Target, a DUF5071 domain-containing protein from Paenibacillus: QECDKDAIRTILPDLFEWLQDSNWPISIEISDILLQFNSELVPFIRDILNSEDGLWKCSILSLLFDKLSLRDKLELVPDLQRLSTYPTLDDKDAGIDEITMEILERLI

Starting binder, a 94-residue minibinder: SLEELREKIKEIVENIDELSKEERIEKFREIFSGSDDPEEIAKLAIKLVIKANRASASELTEEEFEEKNEKILSLMFEILAIAEEEYDVDFDLN

A model of the two together, with the target as the first chain:
Amino acid sequence: QECDKDAIRTILPDLFEWLQDSNWPISIEISDILLQFNSELVPFIRDILNSEDGLWKCSILSLLFDKLSLRDKLELVPDLQRLSTYPTLDDKDAGIDEITMEILERLI
Amino acid sequence: SLEELREKIKEIVENIDELSKEERIEKFREIFSGSDDPEEIAKLAIKLVIKANRASASELTEEEFEEKNEKILSLMFEILAIAEEEYDVDFDLN
Repeated sequence: QECDKDAIRTILPDLFEWLQDSNWPISIEISDILLQFNSELVPFIRDILNSEDGLWKCSILSLLFDKLSLRDKLELVPDLQRLSTYPTLDDKDAGIDEITMEILERLI
Repeated sequence: SLEELREKIKEIVENIDELSKEERIEKFREIFSGSDDPEEIAKLAIKLVIKANRASASELTEEEFEEKNEKILSLMFEILAIAEEEYDVDFDLN
């Protein structure tokens, strides 16, 4: 219902933080909830991609990215290119440079 | 042909600071007018923008890349807008 969605909207930051700790299968249930919010996810995903937590980036890319609309994917292309071209050491340790390069090659 | 499209897109990306928005839209309209499949051509053009930008990004500092990002986003959304508004493509229903 609309009321339930509005209530969930207020805790979107908390749901993304739960993905930071990444426990299968709770991560799948959280991702299914998040994906109902479509483009509202983009600023949260961008913030995580700009964070210093490579494992968090890995989780949100693996769970959410391929299920986003084309428009939402394109909004994140500059962030993916930055991560593939200028990865931090933590990014490299988590494989973010390889994951983002792979995503960019298959995006459409 | 794919090679012709790749070269047109590469030229637009490489000259993005020298082209006005109106000039870019006209170049994209020419690309669309040569195709019977506007959804396919839009997706190919966007893929080629991404590839051309990635190739140039390795030659840029991180600061220079960040400054270019807004214009590259604009190119991709200009392609989407032409497909959606002028050719009735709907990318979100698939």

The site is a mostly helical face of the target. It offers nonpolar L70, L74, V77, P78, M101 and L104, polar Q81, S84 and T85, charged R71, E75, R82 and E105, and the loop residues S69, Y86 and I108. The binder meets it mainly with helices 3 and 4. All structures and binding outcomes here are computed, not measured. Each mutant is built on and compared with the current lead, initially the starting binder. Substitutions always refer to the binder.

M76->F + F91->D leaves predicted affinity about the same. In helix 4, phenylalanine covers the target's L74 and V77 as methionine did. The loop aspartate gives up F91's contact with target L70, which suggests that contact is dispensable.

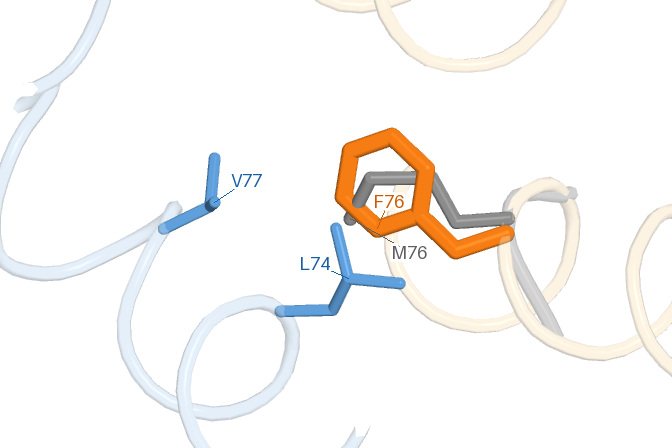
M76->F beside target L74 and V77, with the old side chain gray, the new one orange and the target's residues blue. Here and below, any dashes link polar atoms that lie close in one sampled model; the description keeps to bonds found in a majority of the models.

I50->R + N69->I gives a large predicted loss. In helix 3, I50 rested on target V77, with a backbone hydrogen bond to Q81. The pose now shifts: arginine reaches target E105, R106 and I108, while residue 69 moves from target P78 to I108. A long, charged side chain probably suits the V77 patch poorly, though either substitution could drive the shift.

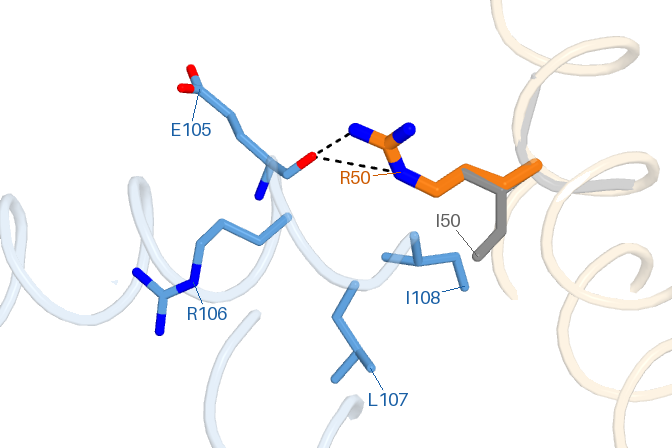
I50->R near target E105, R106 and I108, with the old binder laid onto the new pose.

With S58->P + E62->P, predicted affinity holds level. Position 58 makes no stable target contact either way. Near the start of helix 4, where proline is generally easier to accommodate, P62 lies against target Y86 as glutamate did.

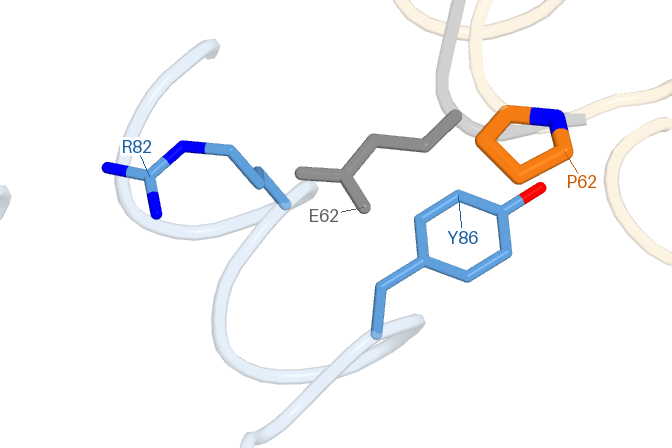
E62->P with target R82 and Y86.

Predicted affinity is lower for E62->W + F77->Y. Tryptophan keeps the contact with target Y86. In helix 4, F77 lay against target R71, L74 and E75; tyrosine keeps R71 and hydrogen-bonds to E75, but leaves L74. The polar bond may be a poor trade for nonpolar contact, although tryptophan could also contribute.

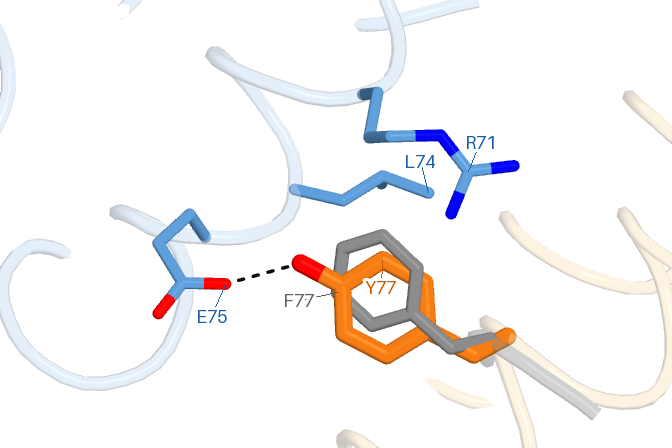
F77->Y with target R71, L74 and E75.

F77->V + D92->N is a predicted loss. Valine only grazes target R71 and reaches neither L74 nor E75, while loop residue 92 brushes target S69 before and after. Valine is plausibly too short here, and its branched shape is also less suited to a helix.

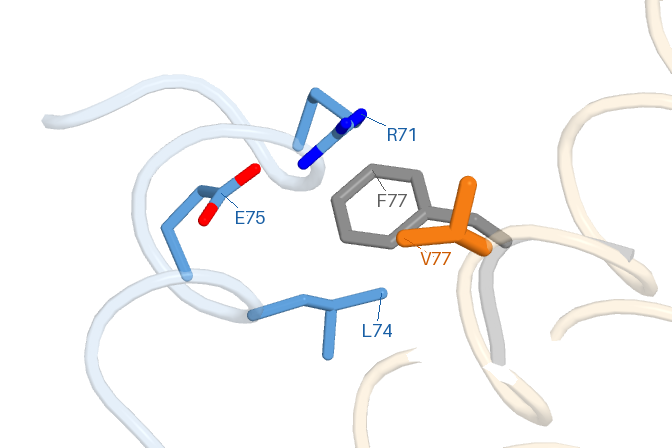
F77->V beside target R71, L74 and E75.

For I50->S + N53->K, predicted affinity is much lower. Serine retains the contact with target V77 and the backbone bond to Q81, but offers far less nonpolar surface. One turn along helix 3, lysine drops N53's hydrogen bond to target Q81. Either change could be responsible.

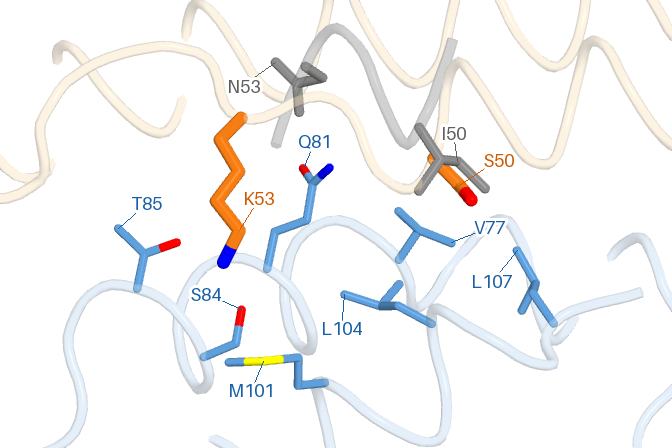
I50->S + N53->K with target residues including V77, Q81 and L104.

K47->L + M76->P lowers predicted affinity. Position 47 in helix 3 stays marginal, skimming target L104 and I108 instead of E105 and I108. Proline keeps target L74 but loses V77, and binder N69 leaves target P78. The likelier culprit is proline, which interrupts backbone hydrogen bonding in the middle of helix 4.

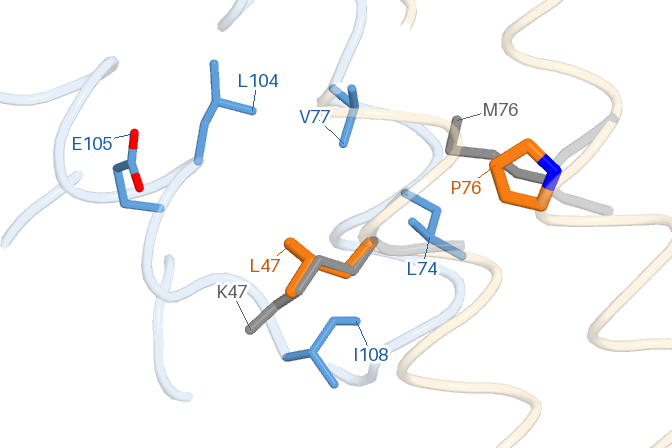
K47->L + M76->P with target L74, V77, L104, E105 and I108.

E66->W + F91->M makes no appreciable difference to predicted affinity. E66 in helix 4 hardly reached target R82, whereas tryptophan lies against both P78 and R82. Methionine preserves the loop's contact with target L70. The extra contact brings no evident benefit.

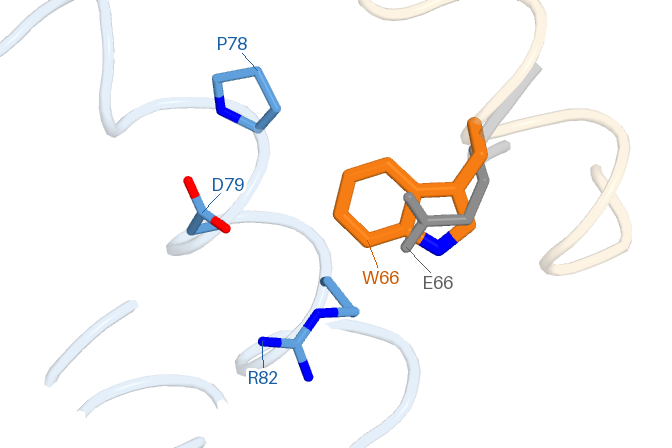
E66->W near target P78, D79 and R82.

N53->L + I72->L is also neutral in predicted affinity. Leucine 53 cannot hydrogen-bond to target Q81 and only brushes it, and position 72 stays off the target. Binder L60 also loses its backbone bond to target Y86. The N53 bond therefore looks expendable, which points toward serine 50 or the added lysine in the earlier I50->S + N53->K result.

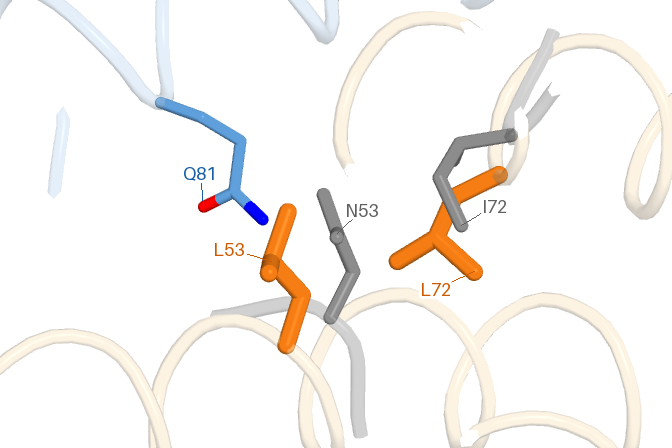
N53->L + I72->L with target Q81.

S33->K + F77->L yields a predicted gain, and this mutant becomes the current lead. Position 33, in helix 2, has no stable target contact before or after. Leucine keeps target R71 but makes fewer contacts than phenylalanine, while binder L80 gains target L70 and binder F65 gains T85. Longer than valine and slimmer than an aromatic ring, leucine may let helix 4 settle better, though its effect is not separated from that of K33.

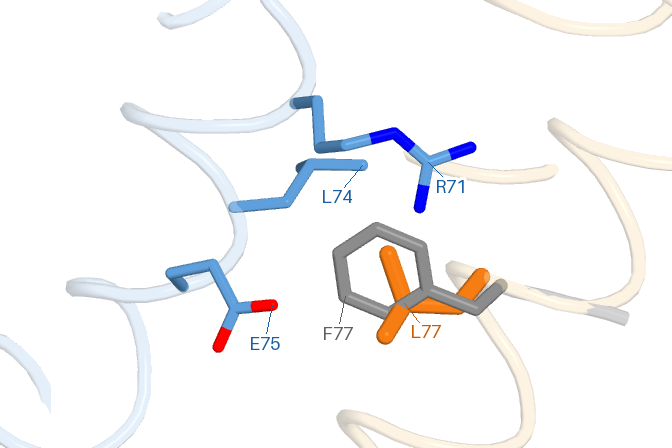
F77->L with target R71, L74 and E75.

Predicted affinity stays about level with F65->G + E70->D. In helix 4, F65 covered target Q81, T85 and Y86, whereas glycine scarcely meets Y86. Residue 70 skims target P78 in both forms. The contacts do not explain why removing a whole ring costs so little.

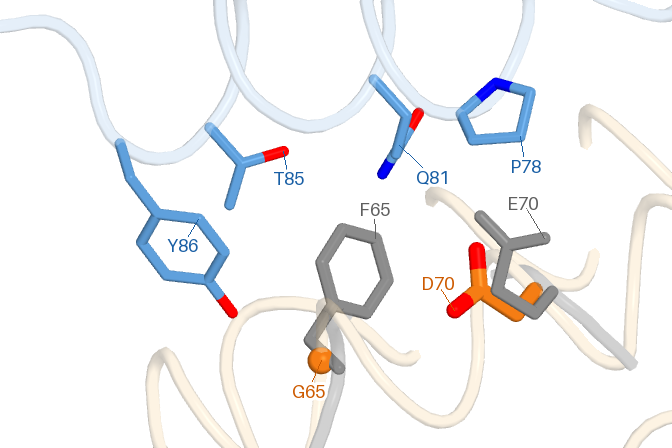
F65->G + E70->D with target P78, Q81, T85 and Y86.

L73->Q + D92->A results in lower predicted affinity. L73, midway along helix 4, sat against target L74, E75 and P78. Glutamine still touches E75 and P78 and adds hydrogen bonds to the L74 and E75 backbone. Alanine loses the contact with target S69 and the bond to the L70 backbone that D92 makes in the current lead. The cost could come from a polar group on a largely nonpolar patch, the released loop, or both.

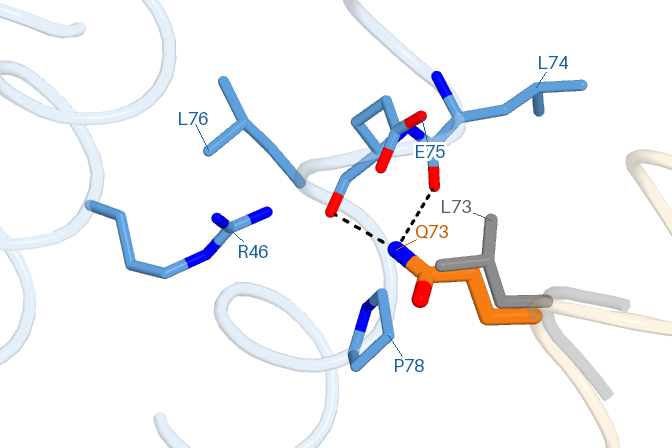
L73->Q with target residues including L74, E75 and P78.

V49->S + L93->V produces higher predicted affinity and becomes the current lead, keeping K33 and L77. Neither position 49 in helix 3 nor position 93 in the terminal loop has a stable target contact, before or after. However, binder R54 gains hydrogen bonds to target Q81 and S84 and a contact with M101. The effect is probably indirect, perhaps a small adjustment of helix 3, and neither substitution can be credited alone.

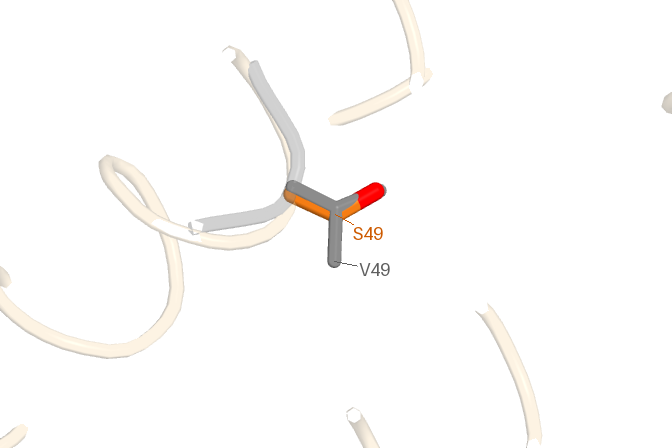
V49->S, with no target residue close enough to be drawn.

R54->I + L73->Y brings a large predicted loss. In helix 3, R54 hydrogen-bonded to target Q81, S84 and T85 and leaned on M101; isoleucine keeps only M101. Tyrosine 73 touches the same target residues as leucine, L74, E75 and P78. Losing the polar network is a likely cause, but the bulkier ring may add to it.

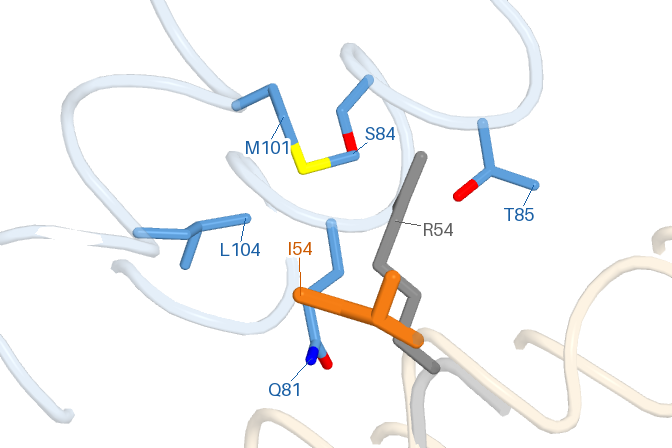
R54->I with target Q81, S84, T85, M101 and L104.

Predicted affinity is far lower with N69->Y + L73->F. N69 in helix 4 lay against target P78 and Q81; tyrosine contacts V77 and P78 and bonds to the L74 backbone. Phenylalanine 73 keeps target L74 and E75 but loses P78. The pose shifts, taking binder I50 off target V77 and binder R54 off S84 and M101. Two rings one turn apart probably crowd the center of the interface.

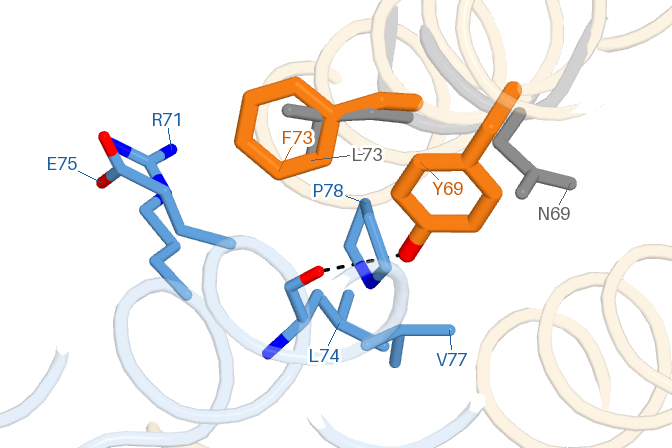
N69->Y + L73->F near target L74, E75, V77 and P78, with the old binder laid onto the new pose.

I46->A + R54->I gives a large predicted loss. In helix 3, I46 spanned target L74 and I108, but alanine reaches only L74, and binder K43 also loses I108. Isoleucine 54 rests on target L104, without arginine's hydrogen bonds. Both mutants carrying R54->I fare much worse, which implicates that substitution, although it never appears alone.

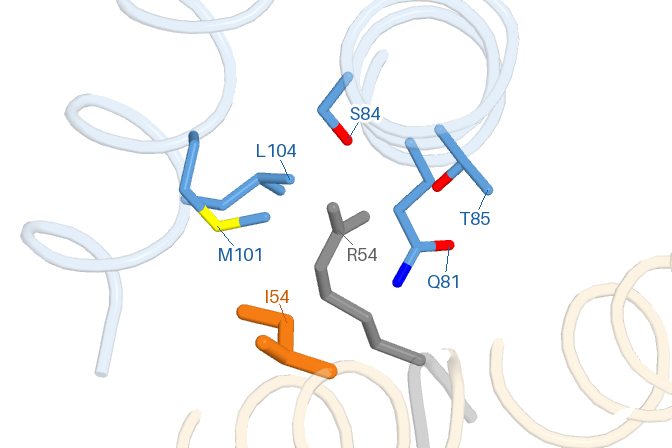
R54->I beside target Q81, S84, T85, M101 and L104.

The best design overall carries S33->K + V49->S + F77->L + L93->V. Its predicted affinity is higher than the starting binder's, and its interface is modelled with confidence.

Final binder: SLEELREKIKEIVENIDELSKEERIEKFREIFKGSDDPEEIAKLAIKLSIKANRASASELTEEEFEEKNEKILSLMLEILAIAEEEYDVDFDVN

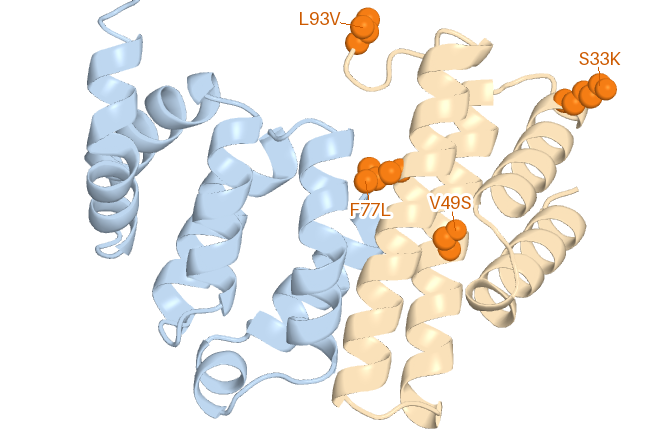
The final complex, with the target pale blue, the binder pale orange and side chains that differ from the start as orange spheres.

Against this target, the predictions favor a nonpolar center of moderately sized side chains, with polar contacts beside it. Because substitutions came in pairs, each preference is an inference. Binder I46 and I50 cover target L74, I108 and V77, while binder L73 and M76 cover L74, V77 and P78. Position 76 also accepts phenylalanine. At binder position 77, next to target R71 and L74, leucine is the favored choice. Binder R54 supplies the long hydrogen-bond donor that suits target Q81, S84 and T85, and binder D92 may help by holding the loop against target S69 and L70.

Binder positions 53, 62, 65, 66 and 91 each tolerate at least one very different side chain. The predictions argue against arginine or serine at binder position 50, proline at 76, valine or tyrosine at 77, isoleucine at 54, alanine at 46, glutamine at 73, and aromatic rings at 73 or large nonpolar replacements for N69. Positions that never touch the target, such as 49 and 93, also deserve attention, since changing them can alter how the rest of the binder is predicted to sit.